Scientist: What stands out at this site on the LXG domain-containing protein from Vagococcus martis is a phenylalanine, set on a helix near several acidic residues and facing our nanobody.

The target is: MGGSTFYLKWYQSTNLQDEDMDNLVFGYYLLNQVEEQLKVAEKDDSKKTEENIHSLALKISTYSSKSGSDRGTKESQVLLNRYYSRLGQFGVNVAAENFNNIKSNIGEYQEDIKNIKSVQKQALEYYKINEDSLKQKK

The starting nanobody is: QVQLQESGGGLVQAGGSLRLSCAASGSTVSSNYITWYRQAPGKQREWVATMSPRGRTSYASSVEGRFTLSRDNAKNTVYLQMNSLKPEDTAVYYCNLLRGRTHYWGQGTQVTVSS

Backbone model:
Amino acid sequence: MGGSTFYLKWYQSTNLQDEDMDNLVFGYYLLNQVEEQLKVAEKDDSKKTEENIHSLALKISTYSSKSGSDRGTKESQVLLNRYYSRLGQFGVNVAAENFNNIKSNIGEYQEDIKNIKSVQKQALEYYKINEDSLKQKK
Amino acid sequence: QVQLQESGGGLVQAGGSLRLSCAASGSTVSSNYITWYRQAPGKQREWVATMSPRGRTSYASSVEGRFTLSRDNAKNTVYLQMNSLKPEDTAVYYCNLLRGRTHYWGQGTQVTVSS
């Protein structure tokens, strides 16, 4: 019962925590992309912009099925679950809307993004990820 | 000291393919997040794709299905395979390595897609 069973459990535990870190990093890029496309949508009626927002919203909506690893601290679980819930709900809401309704309410979606970014920043700092390192700075 | 060197850029016809390389020294690509960005003249730098230390990948909507990340840990190199290239893909492509809280950039490689 030794080495291979122990190695598999160790591997699964490590990968579960690393998965939350990946979800934070990838969620950061997804949210930034939809924010940028919403800015484009303020000025543009193109079908390309509509398709981009819908595709991004679908990817973001998968966050509603995620949960923070129970192998981390309770604080990390609470923080991650709040992040997943807020981001996932945003994705569901945008994916369910037609483009004209999105444009008519664009400020409310932008406000939702700001609120999600507050939780995202806390989560990134917990995982010691430098937000400036994820930005397109030069 | 961490250094990144991009290569593999060039001129290619629309519909063609290129493979970019990001060779790292001073840190390992498999322990860090590796990200490709691109910047076309007069435009803001755009996120293209990211690979996590565990090999999980994510792509910008504009390139998904056409671009593929991979890595060769023995060569300490990340690759961006770019297929079905369009003139809109014309840009300088930059590799970024995130180690802890610090990012490192290469100097970029030019990709030009002619119609």

Numbering runs sequentially along each chain, with no antibody scheme. How do the two meet?

Colleague: The nanobody's CDR2 surrounds that residue, the target's Phe26, and reaches Asp22 one turn away. The framework meets the target's Tyr29, Gln33 and Lys59, while CDR3 lies along its Lys128 to Ser133 stretch. The structures, and every verdict on whether binding rises, falls or holds, come from computation rather than measurement. Each mutant is compared with the parent sequence, meaning the best design so far.

Scientist: Take Leu98 to Glu, Arg99 to Asn and Arg101 to Ala in CDR3. Leu98 rests on the target's Ser133, Arg101 on its Lys128 and Asn130, and Arg99 has no regular partner.

Colleague: That mutant comes out far behind in the prediction, with no reliable docking. Losing two contacting side chains may loosen the loop, but the substitutions can't be judged separately.

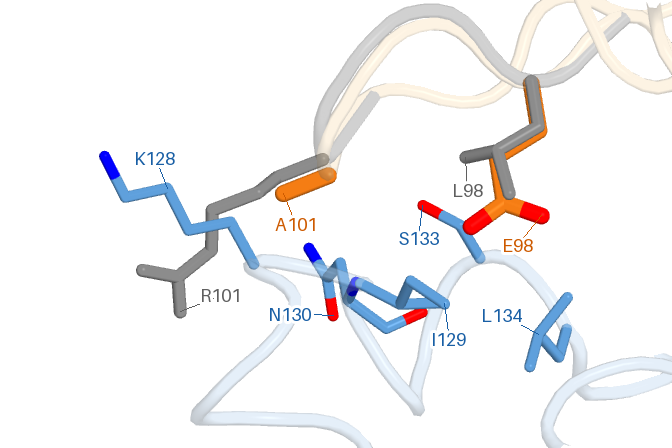
Leu98 to Glu and Arg101 to Ala, overlaid on the parent pose near the target's Lys128, Asn130 and Ser133, with old side chains gray, new ones orange and target residues blue. The close-ups each come from a single predicted structure, whose polar contacts are dashed; the text goes by what most predictions agree on, which may be fewer bonds.

Scientist: What about Ser58 to Phe, Gly100 to His and Thr102 to Val? In CDR2, Ser58 touches the target's Phe26. Gly100 grazes its Lys128, and Thr102 makes no lasting contact.

Colleague: The modelled interaction gets much weaker. Phe58 reaches the target's Phe26, Tyr29 and Leu30, but the binder's Thr50 loses Phe26, and His100 and Val102 find no partners. The ring may disturb an already close fit.

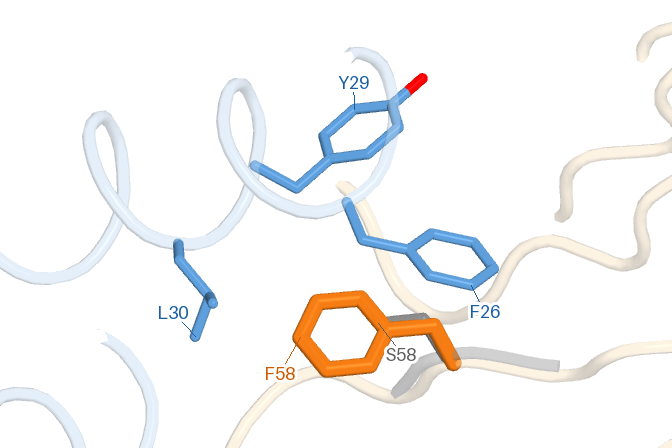
Ser58 to Phe beside the target's Phe26, Tyr29 and Leu30, with the old binder overlaid on the new pose.

Scientist: Tyr33, in CDR1, lies against the target's Met21 and Val25 and hydrogen-bonds to Asp22. Suppose we make Tyr33 to Ser with Thr57 to Leu, where the threonine only brushes the target's Phe26.

Colleague: It falls far behind, and the prediction finds no convincing placement. Serine is probably too short to cover the nonpolar patch or reach the aspartate, though Leu57 could contribute.

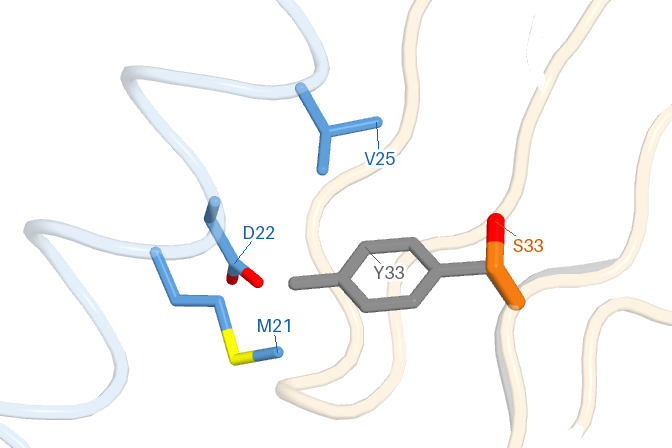
Tyr33 to Ser, overlaid on the parent pose by the target's Met21, Asp22 and Val25.

Scientist: And Thr35 to Leu with Arg54 to Leu? Thr35 skims the target's Tyr29. Arg54, in CDR2, forms a salt bridge with its Asp22, hydrogen-bonds to Asn15 and touches Asp18 and Glu19.

Colleague: The modelled interaction gets weaker. Leu54 touches the target's Asp18 and Asp22 without polar bonds, and Leu35 makes only glancing contacts. The pose shifts, so the binder's Thr50 replaces Tyr37 in bonding to the target's Tyr29. Leucine seems a poor match for the acidic patch, although either substitution could cause the shift.

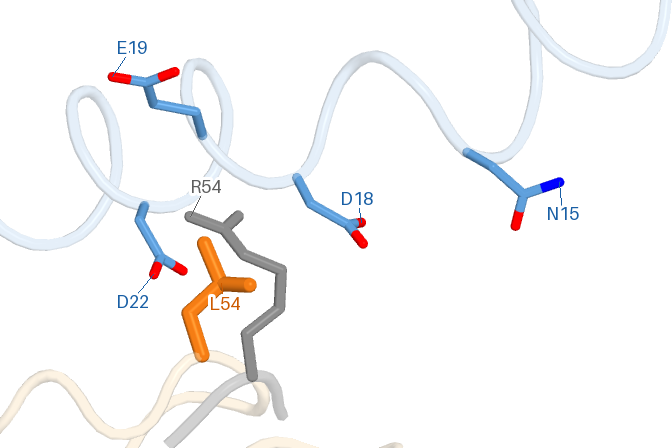
Arg54 to Leu among the target's Asn15, Asp18, Glu19 and Asp22.

Scientist: How does Ser58 to Tyr fare with Asn96 to Met and Thr102 to Ser? Only Ser58 has a steady partner, the target's Phe26.

Colleague: It comes out well behind, with no dependable predicted pose. Both aromatic residues tried at 58 accompany large losses, which suggests crowding, though neither is tested alone.

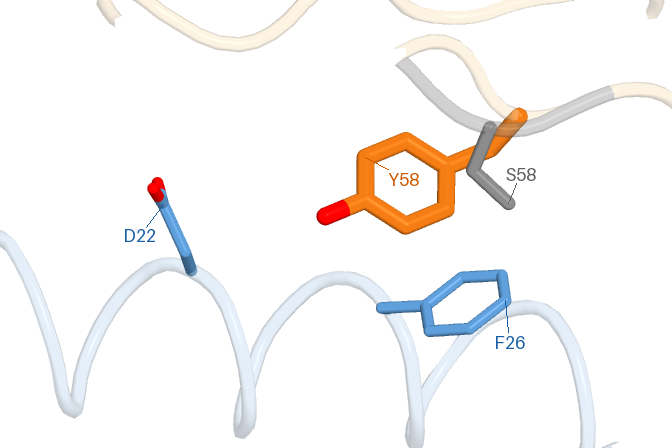
Ser58 to Tyr near the target's Asp22 and Phe26.

Scientist: Consider Ser52 to Arg and Thr102 to Leu. Ser52, in CDR2, hydrogen-bonds to the target's Asp22, while Thr102 is free.

Colleague: The modelled interaction is far weaker, and the placement is uncertain. Arginine complements aspartate in charge, but a position close enough for serine to bond may lack room for it.

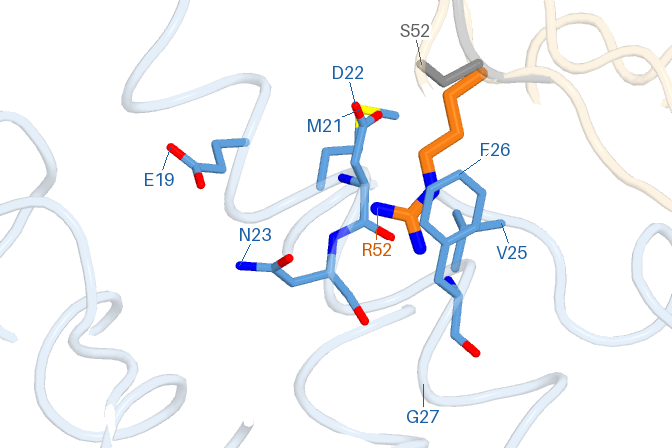
Ser52 to Arg, overlaid on the parent pose by the target's Asp22, Asn23 and Phe26.

Scientist: Now Tyr33 to Arg, Arg54 to Lys and Arg56 to Pro. All three original residues contact the target's Asp22, and Arg56 also lies on Phe26 and hydrogen-bonds to Asn23.

Colleague: The prediction puts it far behind and settles on no binding arrangement. Much of the network around Asp22 changes at once, and proline may also bend CDR2.

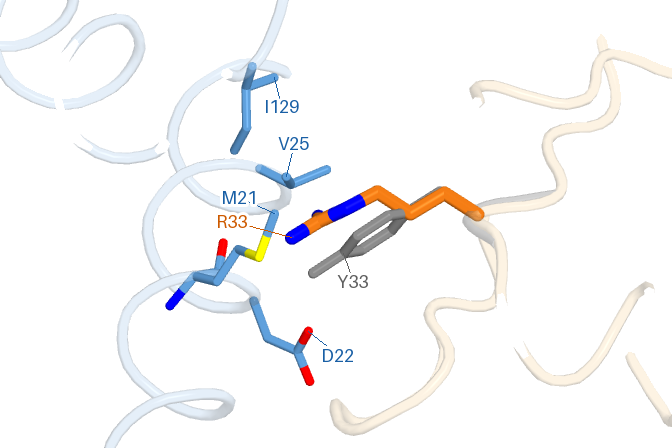
Tyr33 to Arg, overlaid on the parent pose near the target's Met21, Asp22 and Val25.

Scientist: What happens with Tyr33 to Ile and Thr35 to Ile? Tyr33 spans the target's Met21, Asp22 and Val25, and Thr35 just reaches its Tyr29.

Colleague: A much weaker modelled interaction, without a trustworthy pose. Isoleucine keeps the nonpolar character at 33 but has neither ring nor hydroxyl, so hydrophobicity alone may not suffice.

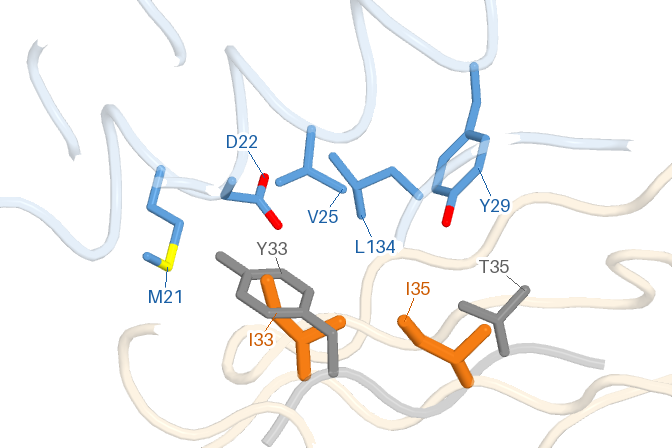
Tyr33 to Ile and Thr35 to Ile by the target's Met21, Asp22, Val25 and Tyr29.

Scientist: Then Tyr33 to Leu, Arg56 to Phe and Thr102 to Asn? Tyr33 bonds to the target's Asp22, Arg56 bonds to its Asn23 while sitting near Lys66, and Thr102 has no partner.

Colleague: This one trails by a wide margin in the prediction and has no clear docking. Phe56 would remove a like charge near the target's Lys66, but neither it nor Leu33 can make those side-chain hydrogen bonds.

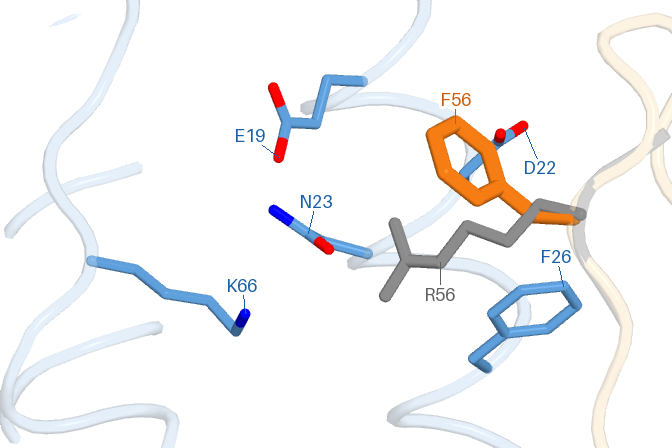
Arg56 to Phe, overlaid on the parent pose near the target's Asp22, Asn23, Phe26 and Lys66.

Scientist: Try Leu98 to Glu with Thr102 to Asp. Of the original pair, only Leu98 touches the target, at Ser133.

Colleague: It comes out behind in the prediction. Glu98 keeps that contact and adds a hydrogen bond to Ser133, while Asp102 stays unpaired. The contacts don't explain the loss, though stripping water from a carboxylate can cost more than one bond repays.

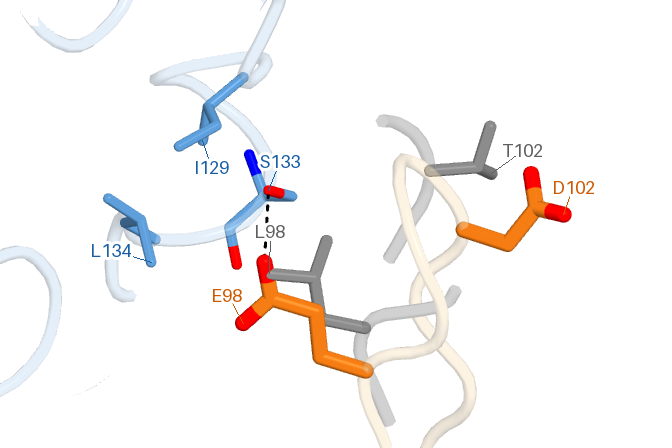
Leu98 to Glu and Thr102 to Asp near the target's Ile129, Ser133 and Leu134.

Scientist: And Tyr33 to Arg with Leu98 to Ile, replacing the ring over the target's Met21 and Val25 and the leucine on its Ser133?

Colleague: The modelled interaction weakens sharply, leaving no credible pose. Leucine to isoleucine is the milder change, so I suspect Arg33, whose charge would sit beside a nonpolar patch.

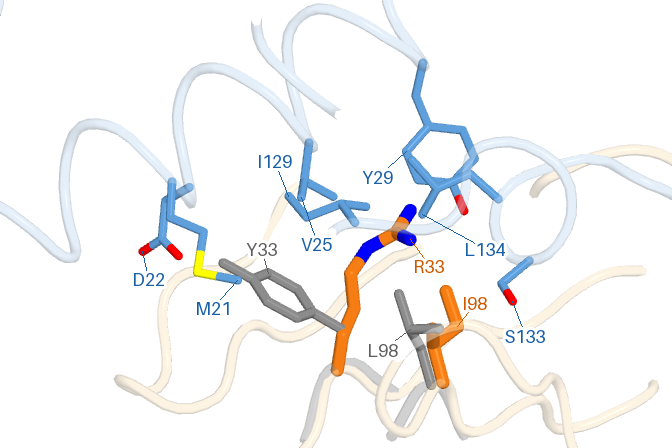
Tyr33 to Arg and Leu98 to Ile, overlaid on the parent pose by the target's Met21, Asp22, Val25 and Ser133.

Scientist: What of Ser52 to Arg, Arg56 to Leu and Leu98 to Ile? The original residues bond to the target's Asp22, bond to its Asn23 and touch its Ser133, respectively.

Colleague: Far behind, and the prediction cannot place it with any assurance. Both mutants carrying Arg52 behave this way, consistent with limited space there, though this one also gives up Arg56.

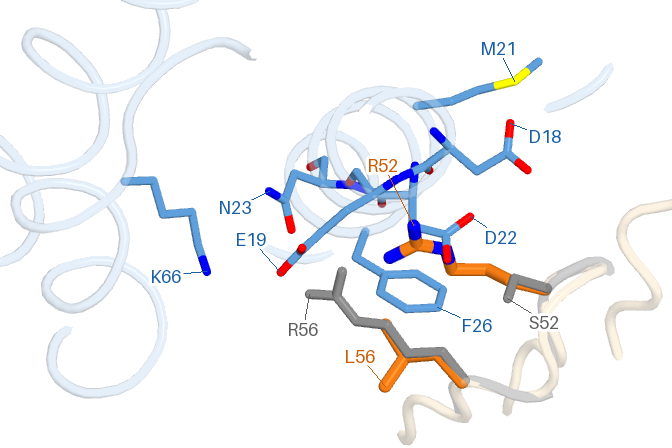
Ser52 to Arg and Arg56 to Leu, overlaid on the parent pose near the target's Asp22, Asn23 and Phe26.

Scientist: Take Arg101 to Lys and His103 to Asn. Arg101 lies along the target's Lys128 and Asn130, and His103 against its Ser133.

Colleague: The modelled interaction gets stronger, so this becomes the parent sequence. Lys101 bonds through its backbone to the target's Ser133, while Asn103 touches that serine and hydrogen-bonds to its backbone. Together they probably fasten CDR3 more precisely.

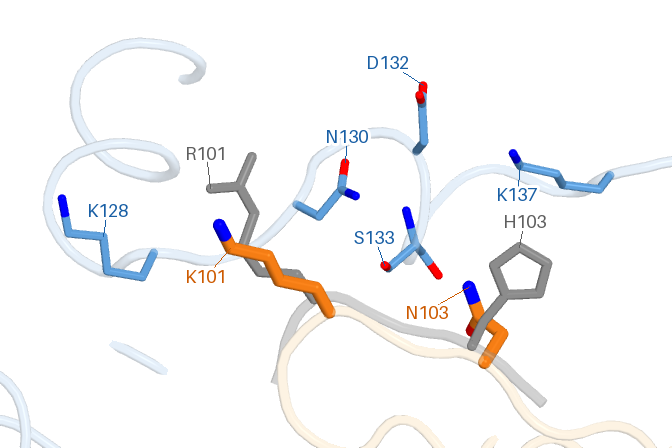
Arg101 to Lys and His103 to Asn by the target's Lys128, Asn130 and Ser133.

Scientist: From there, Ser58 to Asp, Arg99 to Glu and Lys101 to Arg? Ser58 touches the target's Phe26, Arg99 is unpaired, and Lys101 has its backbone bond to the target's Ser133.

Colleague: It comes out ahead in the prediction and becomes the new parent sequence, retaining Asn103. Asp58 stays on the target's Phe26 and forms a salt bridge with Lys59, while the binder's Ser52 also gains contact with Phe26. The restored Arg101 keeps the Ser133 bond, lies against the target's Lys128 and bonds to its backbone. Glu99 has no steady partner. A compact acid plausibly suits 58 by reaching the lysine without crowding, but no substitution earns sole credit.

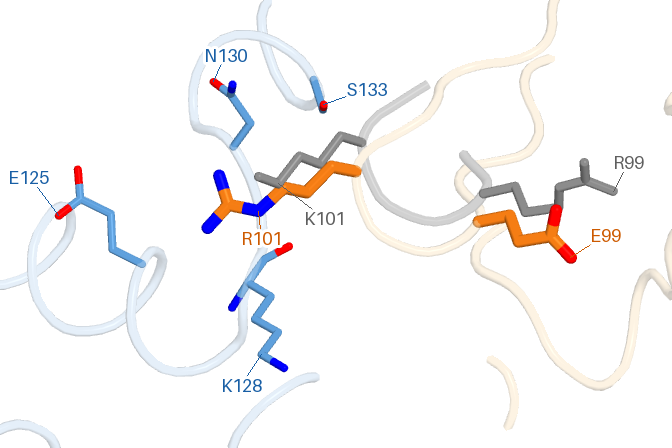
Lys101 to Arg and Arg99 to Glu near the target's Glu125, Lys128, Asn130 and Ser133.

Scientist: How about Tyr33 to Ile, Arg54 to Lys and Leu98 to Gln? Tyr33 now bonds to both the side chain and backbone of the target's Asp22. Arg54 rests on its Asp18 and Glu19, and Leu98 on Ser133.

Colleague: The modelled interaction is much weaker, with no settled pose. The gains elsewhere apparently cannot offset these changes, among which losing the tyrosine is the likeliest cause.

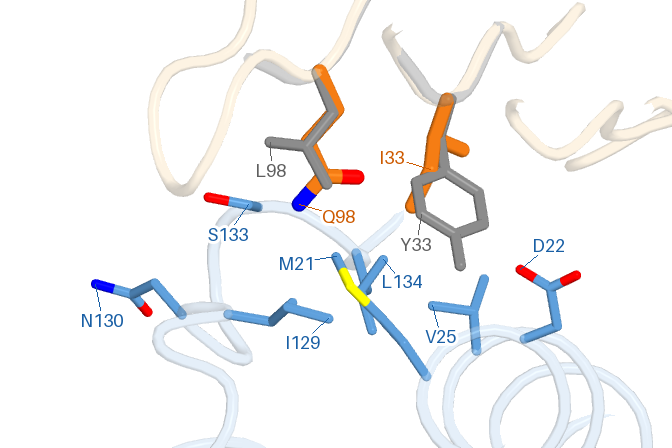
Tyr33 to Ile and Leu98 to Gln, overlaid on the parent pose by the target's Met21, Asp22, Val25 and Ser133.

Scientist: Next, Gly100 to Thr, Arg101 to Asp and Asn103 to Asp. Gly100 grazes the target's Lys128, Arg101 bonds to its Lys128 and Ser133, and Asn103 bonds to Ser133.

Colleague: It comes out about level in the prediction, so the parent sequence stays. Those hydrogen bonds disappear, but Thr100 settles against the target's Lys128. The binder's Arg56 gains a salt bridge with the target's Asp22, and Asp58 a hydrogen bond to its Tyr63. Gains and losses seem to cancel.

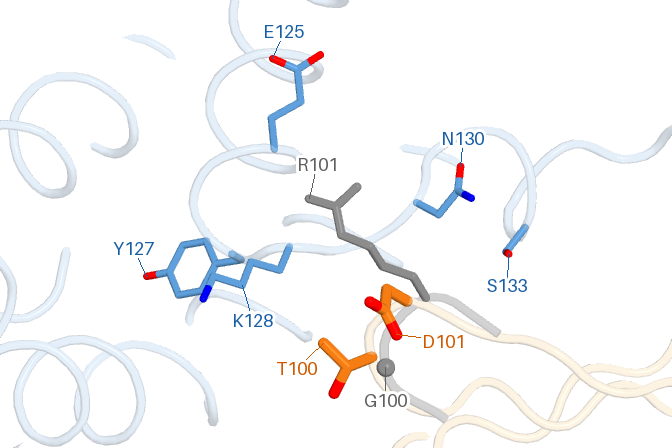
Arg101 to Asp and Gly100 to Thr near the target's Lys128, Asn130 and Ser133.

Scientist: And Tyr33 to Ser with Asp58 to Pro? Tyr33 holds the target's Met21, Asp22 and Val25, while Asp58 touches its Phe26 and pairs with Lys59.

Colleague: The prediction leaves it far behind, with its position unresolved. Serine lacks the ring and proline cannot form the salt bridge, so two anchors probably go together.

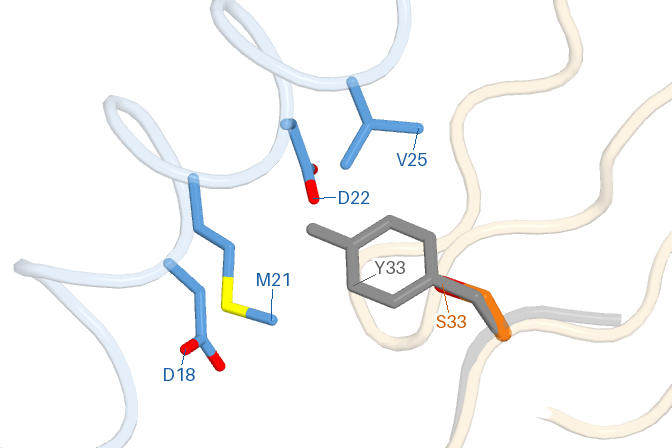
Tyr33 to Ser, overlaid on the parent pose near the target's Asp18, Met21, Asp22 and Val25.

Scientist: What about Tyr33 to Leu with Gly100 to Asn? Tyr33 has those same partners, and Gly100 only skims the target's Lys128.

Colleague: The modelled interaction gets far weaker, and no reliable complex emerges. Position 100 accepts threonine in the level mutant, which points toward the lost tyrosine without proving it.

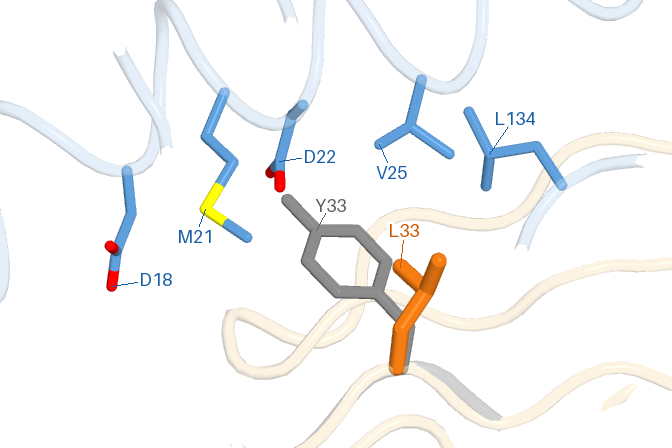
Tyr33 to Leu, overlaid on the parent pose by the target's Met21, Asp22 and Val25.

Scientist: Which design is best overall?

Colleague: The one carrying Ser58 to Asp, Arg99 to Glu and His103 to Asn, with Arg101 restored. It comes out far ahead of the start in the prediction, and its modelled interface is moderately confident.

Its sequence is: QVQLQESGGGLVQAGGSLRLSCAASGSTVSSNYITWYRQAPGKQREWVATMSPRGRTDYASSVEGRFTLSRDNAKNTVYLQMNSLKPEDTAVYYCNLLEGRTNYWGQGTQVTVSS

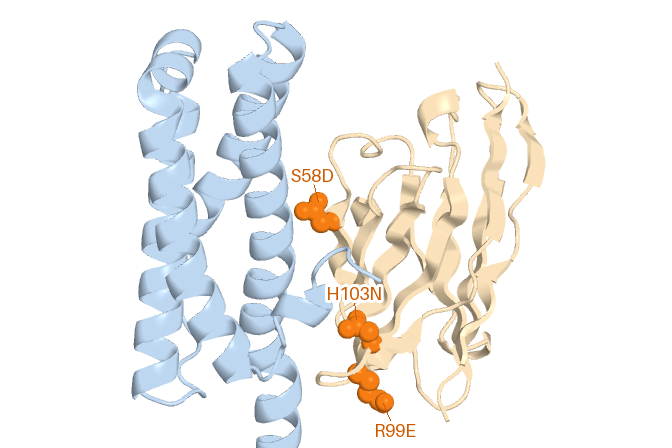
The whole final complex, with the target pale blue, the binder pale orange and side chains that differ from the start as orange spheres.

Scientist: So what does this target want from a binder?

Colleague: The predictions favor tyrosine at binder position 33, with its ring on the target's Met21 and Val25 and hydrogen bonds to Asp22. Every mutant replacing it falls far behind, although each carries other substitutions. In CDR2 they favor a small hydrogen-bonding residue at 52, arginines at 54 and 56 facing the target's acidic patch and Asn23, and a compact acid at 58 between its Phe26 and Lys59. The framework's Tyr37, Trp47 and Glu64, never varied, add contacts with the target's Tyr29, Gln33 and Lys59.

In CDR3 they favor keeping Leu98 and using polar residues, such as Arg101 and Asn103, along the target's Lys128 and Ser133, with some latitude at 100, 101 and 103. They argue against arginine at 52, aromatic rings at 58, glutamate at 98, and trading CDR2's polar contacts for nonpolar bulk.